Q: The target is a bacterial glyoxalase: MSKPSARPGTIGWVDLTGPNAGTLKDFYAAVVGWQAEAVPVDDHQDYAVGPPGADPVAGICHDLPPNQGLPAQWLIYIHVLDLDAAVRACLDHGGEVLRPAQSEQAPRFAVIRDPVGAVCALYQADPLQTQQAGDTT

The starting minibinder is: NDESNLSPEELEEIRKEVLKLAKEAEKTPSVADQFKLLQKLKKYMKEQGVSPKDREKFYGLFFSHLEPKDAIFLIRKIQ

Computed backbone of the complex, before any changes:
Amino acid sequence: MSKPSARPGTIGWVDLTGPNAGTLKDFYAAVVGWQAEAVPVDDHQDYAVGPPGADPVAGICHDLPPNQGLPAQWLIYIHVLDLDAAVRACLDHGGEVLRPAQSEQAPRFAVIRDPVGAVCALYQADPLQTQQAGDTT
Amino acid sequence: NDESNLSPEELEEIRKEVLKLAKEAEKTPSVADQFKLLQKLKKYMKEQGVSPKDREKFYGLFFSHLEPKDAIFLIRKIQ
Repeated sequence: MSKPSARPGTIGWVDLTGPNAGTLKDFYAAVVGWQAEAVPVDDHQDYAVGPPGADPVAGICHDLPPNQGLPAQWLIYIHVLDLDAAVRACLDHGGEVLRPAQSEQAPRFAVIRDPVGAVCALYQADPLQTQQAGDTT
Repeated sequence: NDESNLSPEELEEIRKEVLKLAKEAEKTPSVADQFKLLQKLKKYMKEQGVSPKDREKFYGLFFSHLEPKDAIFLIRKIQ
């Protein structure tokens, strides 16, 4: 039976990283009516947010370890099958890498900027396809 | 070169524990409680001396039991 996996090219998630996730969570509660579930991370809290009574639709996270250095903007996460190949293609087509993928940790993600300056993230849920490829039945 | 010093038998015991945690996380509706299970997994693998390559595989196994959005949200909270 094949394992469920995210479809390549889909937007799998969106989050906001900023200097005070608590303040940001309160801002969006006031502006769009989101509720928040606090997720304690060491000495601070990140938040999963969304409409009341619904599953979370976004994350609001502090720019503290391990999240330091991420741009203070909403990032969409686009699923790719092979992150290294996607990053190579990004560079070959005039993009740049703002935060490289961490090696030897999975799932992996990288933050890129496209040729016109828009920023998004690329996300690989599983190790290289040889371990996730195909129906084993 | 992935430099695991663990025997196949030790790796299989670790895989069983990872799967147990993954199945528990699958049943857990709270993202905060899913994160606690992930932290337990991270600590367990460190205590067992799991190599970086094998940690990648075991994280993959754990997250394969979660919805993609939850996996993405949680991955940012571990280093």

A: All structures and binding effects here are computed predictions, not measurements.

Q: What does E56A, in the binder's third helix, do?

A: Predicted affinity is about the same, so the starting design remains the parent. Alanine rests against the target's Glu104 and Gln105 just as glutamate does, which suggests that the acidic group adds little here.

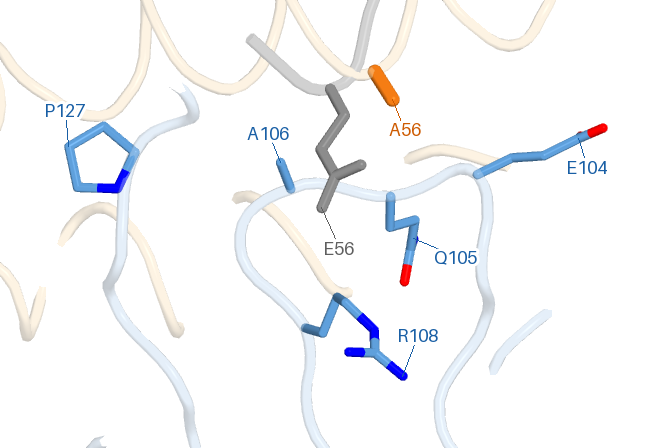
E56A beside target Glu104, Gln105 and Arg108, with the old side chain in gray, the new one in orange and target residues in blue. Throughout, dashed lines are the polar contacts of just the one model drawn; the text counts only contacts that most of the models share.

Q: And E26K, in the first helix?

A: It is predicted to boost binding, and this variant becomes the parent. Neither residue keeps contact with the target, though elsewhere binder Glu56 gains a hydrogen bond to target Ser103, and binder Lys57 meets target Gln105. The charge reversal may act indirectly.

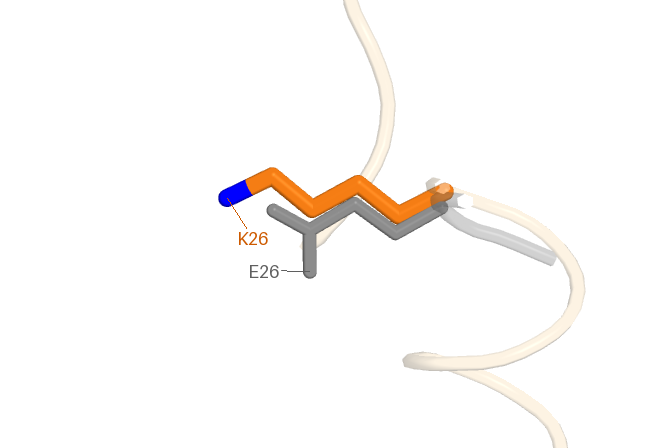
E26K, with no target residue near enough to draw.

Q: What about D70I, in the fourth helix?

A: The replacement is computed to be favorable and joins E26K in the parent. Aspartate makes no lasting contact, while isoleucine grazes target Pro56, and binder Val31 now lies against target Val39 and Ala48. Trading a charge for a nonpolar group at the interface's edge may help, though the direct contact is slight.

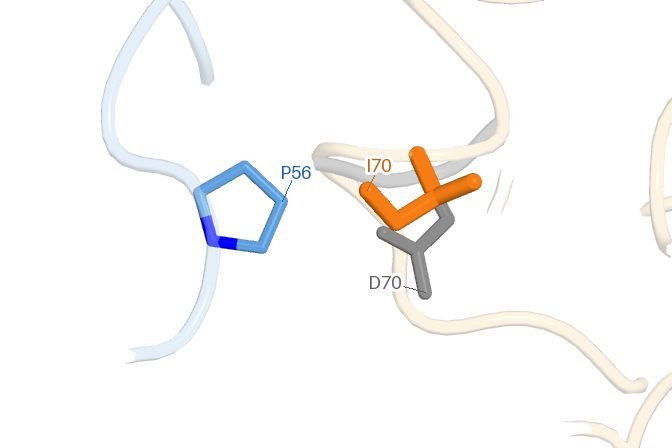
D70I beside target Pro56.

Q: How does V18A, in the first helix, fare?

A: Modelled binding is essentially unchanged, and the parent keeps Val18. Neither side chain engages the target. Backbone hydrogen bonds from binder Lys53 to target Gln105 and from binder Gln79 to target Arg99 disappear at no evident cost.

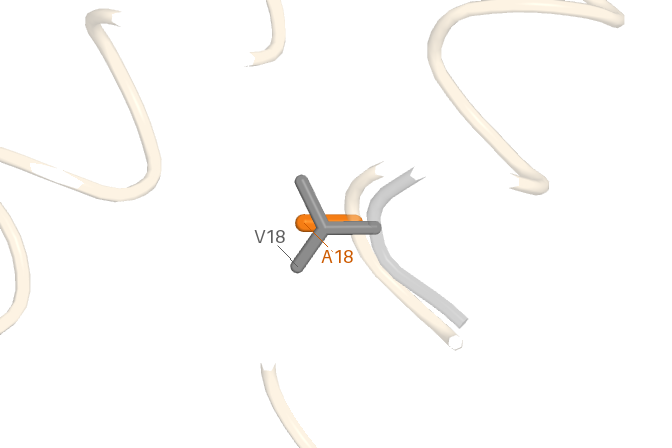
V18A, with no target residue close enough to show.

Q: What happens with F73M, in the fourth helix?

A: Predicted affinity is far lower, so Phe73 stays. Its ring fills a site formed by the target's Trp13, Val39, Tyr47, Ala48, Gly59 and Cys61, of which methionine reaches only Trp13 and Ala48. A slim, flexible chain probably cannot cover this largely nonpolar strand surface as a flat ring does.

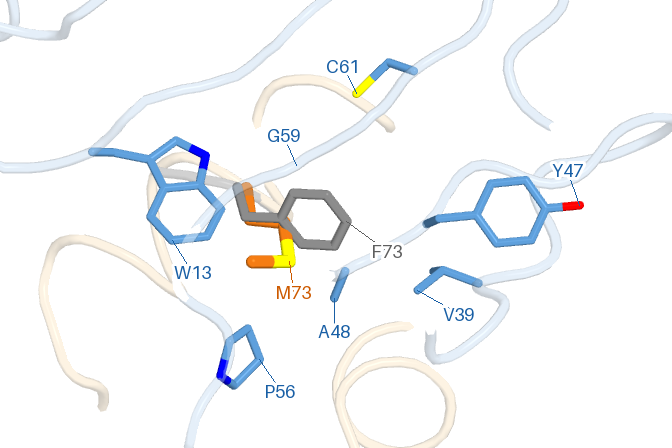
F73M among target Trp13, Val39, Tyr47, Ala48, Gly59 and Cys61.

Q: And the combination A32Y/K57T/K69T/Q79N?

A: This variant is less likely to bind, by the model, and is dropped. Binder Tyr32 keeps alanine's backbone hydrogen bond to target Glu37 and adds contact with target Pro40, while Thr57 gives up a faint touch on target Gln105. Thr69 still meets target Trp13 but lacks lysine's hydrogen bond to the target's Pro56 backbone, and Asn79 loses glutamine's bonds to target Arg99 and Pro107. The binder also shifts, and no single replacement can be blamed.

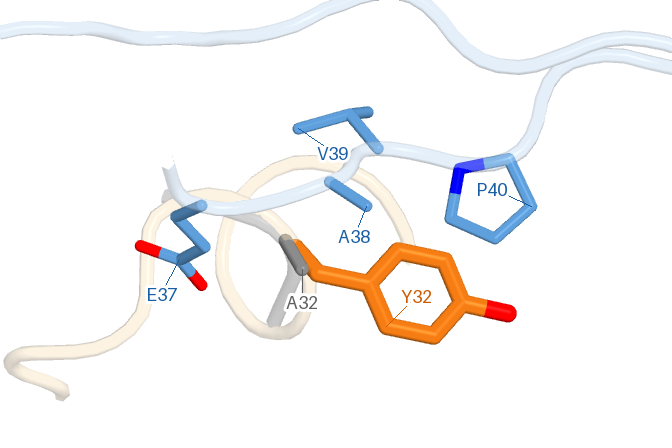
A32Y beside target Glu37, Ala38, Val39 and Pro40.

Q: What does F73W do?

A: It is predicted to diminish binding sharply, and the parent stands. Tryptophan keeps all of phenylalanine's partners, adds target Asp46 and hydrogen-bonds to target Asp15, so its own contacts do not explain the result. Perhaps the larger ring crowds the site or shields those acids from water. The binder's third helix also loses contacts with target Gln105 and Gln129.

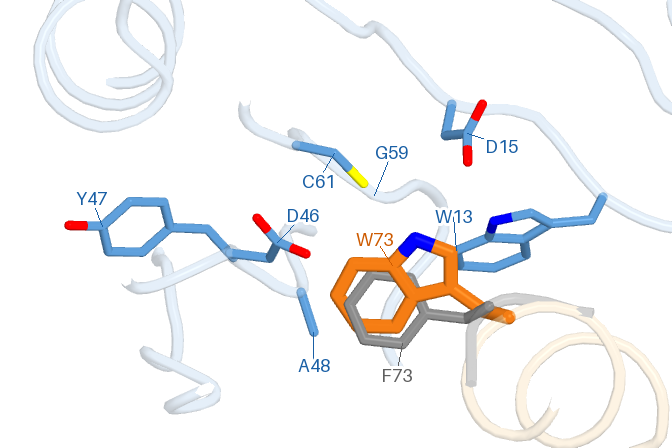
F73W among target Trp13, Asp15, Asp46, Tyr47 and Cys61.

Q: And next door, I72F?

A: The model predicts that it destabilizes the complex, so Ile72 is retained. Isoleucine nestles among target Gly12, Trp13, Tyr77 and Tyr123, whereas phenylalanine keeps the aromatic partners but trades Gly12 for Pro107. The binder shifts, pulling its Phe35 off target Val41 and bringing its Glu56 and Glu67 near the like charges of target Asp126 and Asp55, respectively. The ring may be too bulky for the original fit.

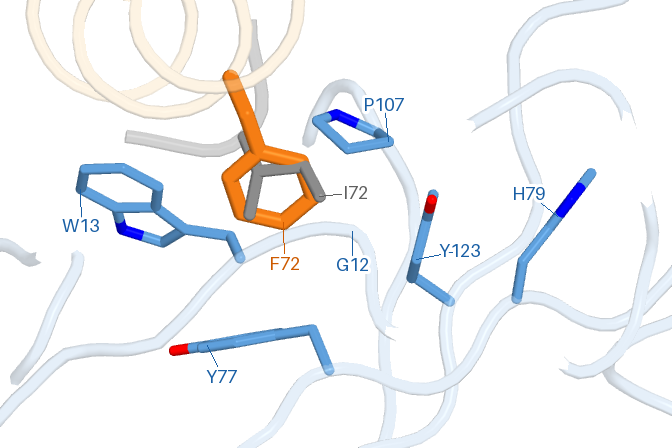
I72F among target Gly12, Trp13, Tyr77, Pro107 and Tyr123.

Q: What comes of G60S, in the third helix?

A: It is computed to be roughly neutral and is not kept. Glycine only brushes target Pro107 and Asp126, while serine hydrogen-bonds to the backbone of target Ala106. Contacts lost elsewhere, with target Gln105, Leu128 and Gln129, may offset that gain.

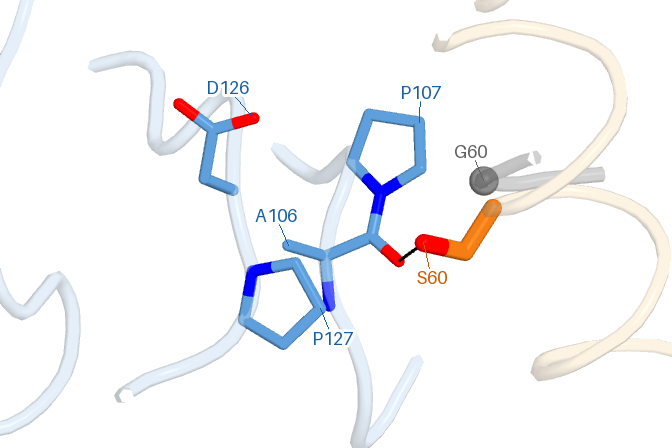
G60S near target Ala106, Pro107, Asp126 and Pro127.

Q: How about I14V/D33K/I75S/R76P?

A: Predicted affinity is higher, and all four replacements enter the parent. Binder positions 14 and 33 stay out of contact. Ile75 lies against target Pro107, Phe109 and Tyr123, whereas serine only skims Pro107 and Tyr123. Arg76 makes a salt bridge to target Asp15, hydrogen-bonds to Thr17 and touches Cys61, Tyr77 and Phe109, and proline keeps only Phe109.

These thinner contacts do not explain the gain. Burying arginine may cost more than its bonds repay, or binder Lys33 may suit the area around target Glu37 better than an acid, but no variant separates these effects.

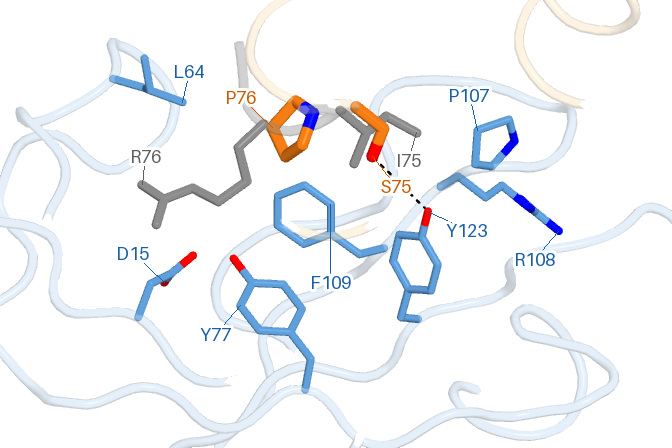
R76P and I75S near target Asp15, Tyr77, Pro107, Phe109 and Tyr123.

Q: What is the result of L61F/F63T/K69A/F73R?

A: It is computed to be strongly unfavorable and is discarded. The binder sits differently, with position 61 still out of contact. Thr63 loses phenylalanine's contact with target Pro107, Ala69 meets target Gly12 instead of Trp13 and Pro56, and Arg73 retains only target Trp13. A charge in the nonpolar site of binder Phe73 is a plausible cause, though it is not isolated here.

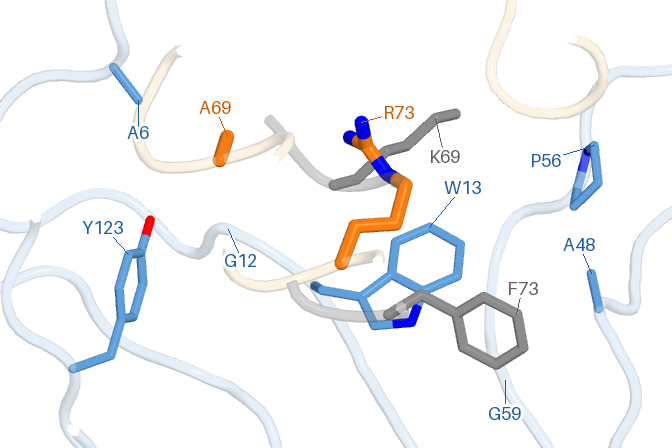
F73R and K69A near target Gly12, Trp13, Ala48, Pro56 and Gly59.

Q: And F35V, in the second helix?

A: Predicted affinity is lower, so Phe35 remains. Phenylalanine spans the target's Val39 and Val41, but valine reaches only Val39. It is probably too short to cover this hydrophobic patch.

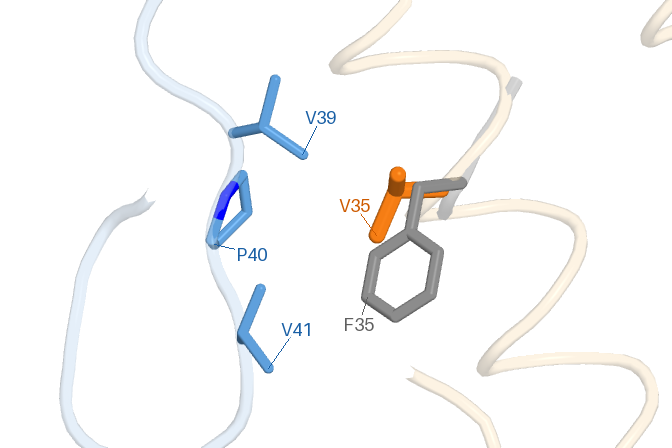
F35V beside target Val39, Pro40 and Val41.

Q: What about F35Q at the same position?

A: This too is predicted to diminish binding and is set aside. Glutamine touches target Val39 and hydrogen-bonds to the backbone of target Pro40, yet misses Val41. Both replacements lose that valine, suggesting that nonpolar coverage matters more here than an added polar bond.

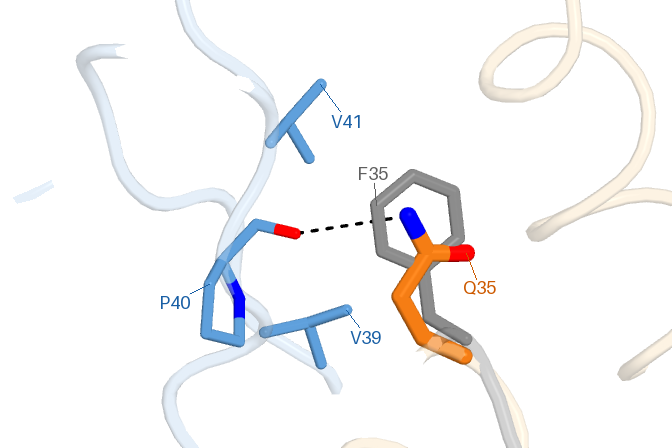
F35Q beside target Val39, Pro40 and Val41.

Q: How does S30R, in the loop before the second helix, turn out?

A: It is expected to destabilize the complex, and Ser30 stays. Serine hydrogen-bonds to target Glu37, which the backbone of binder Val31 and Ala32 also holds. Arginine hardly meets that glutamate despite its opposite charge, so a short, well-placed donor seems to suit the site better.

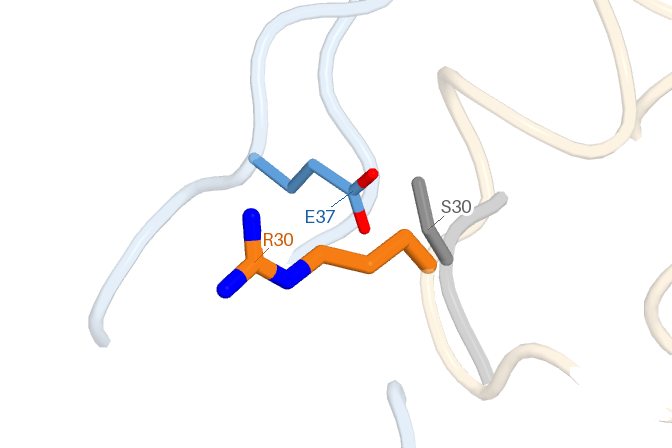
S30R beside target Glu37.

Q: What does T28S/K40E/H65F/S75Y do?

A: By the model it is about as likely to bind as the parent, which stays in place. Binder positions 28, 40 and 65 do not engage the target before or after. Tyr75 rests more fully on target Pro107 than serine does. Elsewhere, contacts form with target Leu128 and Gln129 while others with Gln105 are lost, possibly an even trade.

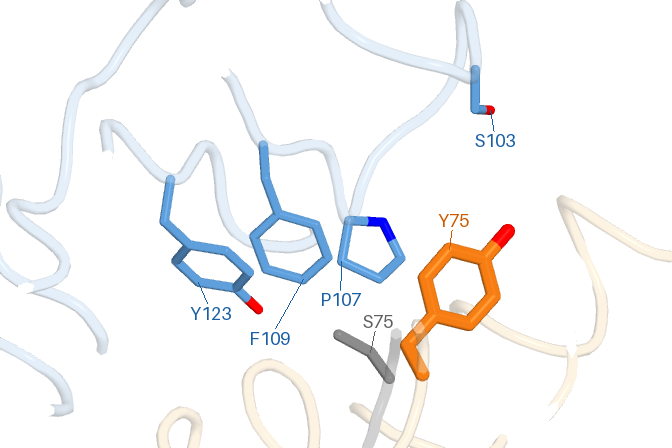
S75Y near target Ser103, Pro107, Phe109 and Tyr123.

Q: And A32R/K53Q/K69M/L74Y?

A: The variant is far less likely to bind, by the model, and is not carried forward. In the parent, Ala32 bonds to target Glu37, Lys53 to target Gln105 and Lys69 to target Pro56, while Leu74 grazes target Val39. The variant cannot be placed reliably on the target, so its contacts are unknown and the cause stays open.

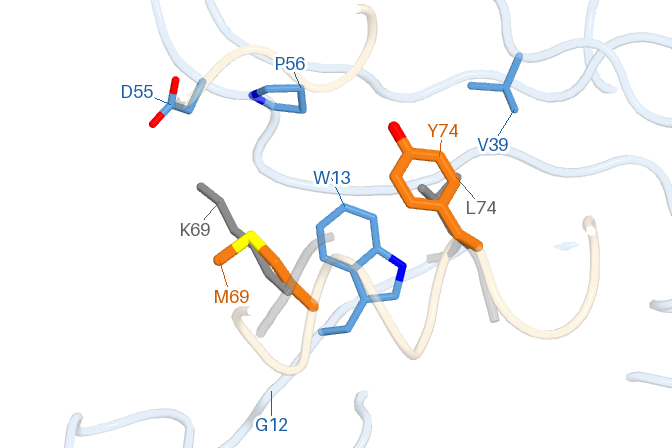
K69M and L74Y near target Gly12, Trp13, Val39, Asp55 and Pro56.

Q: What about K69H/L74W/P76M/Q79Y?

A: Predicted affinity is much lower, and the parent is unchanged. The replacements remove Lys69 from beside target Trp13 and Pro56, remove Pro76 from target Phe109, and enlarge two residues that lightly touch target Val39 and Pro107. Again no dependable arrangement emerges. Both this variant and the previous one replace Lys69 and put an aromatic ring at 74, which makes those changes suspects without proving either.

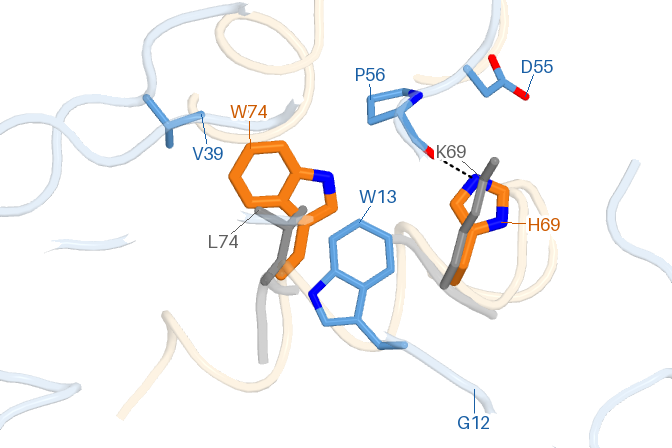
K69H and L74W near target Gly12, Trp13, Val39, Asp55 and Pro56.

Q: How does S64A, in the third helix, fare?

A: Computed binding is little changed, so Ser64 is kept. Serine just brushes target Lys3, whereas alanine settles against target Leu128. Binder Phe63 and Leu66 gain backbone hydrogen bonds to target Gln129, and binder Lys53 loses its bond to target Gln105. These contacts appear to be exchangeable at little cost.

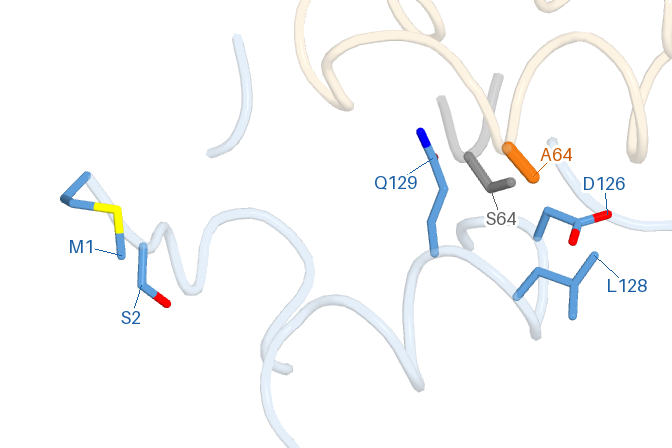
S64A near target Met1, Ser2, Asp126, Leu128 and Gln129.

Q: Which design is best overall?

A: It is the parent carrying I14V/E26K/D33K/D70I/I75S/R76P. Its predicted affinity is far higher than that of the starting design, and its interface is modelled with confidence.

Its sequence is: NDESNLSPEELEEVRKEVLKLAKEAKKTPSVAKQFKLLQKLKKYMKEQGVSPKDREKFYGLFFSHLEPKIAIFLSPKIQ

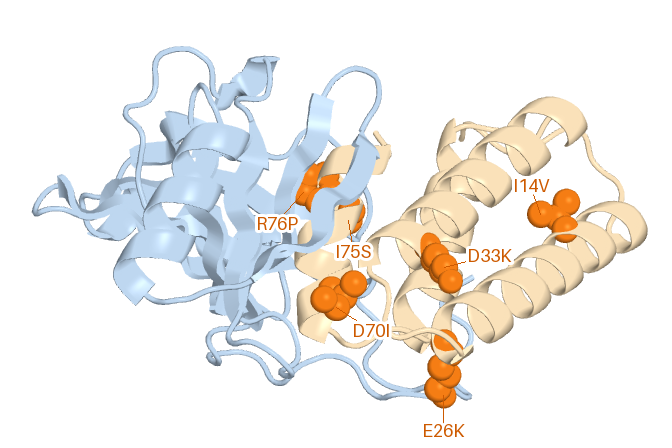
The whole final complex, with the target in pale blue, the binder in pale orange and side chains that differ from the start as orange spheres.

Q: What does this target want from a binder?

A: The predictions favor a closely fitted nonpolar core against the target's strands. Binder position 73 calls for phenylalanine, set against target Trp13, Tyr47, Ala48, Gly59 and Cys61, with both methionine and tryptophan faring far worse. Position 72 prefers isoleucine to phenylalanine among target Trp13, Tyr77 and Tyr123, and position 35 favors a hydrophobic side chain large enough to span target Val39 and Val41.

Around that core, the favored design holds target Glu37 with binder Ser30 and the backbone of Val31 and Ala32. Binder Lys69 lies on target Trp13 and bonds to the Pro56 backbone, and it seems worth keeping, though it is only ever replaced in combination. Binder Lys77 forms a salt bridge with target Asp46, whose value is untested.

The predicted gains come from outside these anchors: lysine at 26, isoleucine at 70, and I14V/D33K/I75S/R76P as a group. The predictions argue against enlarging 72 or 73, shrinking 35 or making it polar, and putting arginine at 30. More tentatively, they disfavor a charge at 73 and bulky rings at 74. An extra contact or hydrogen bond alone is no reliable sign of higher predicted affinity.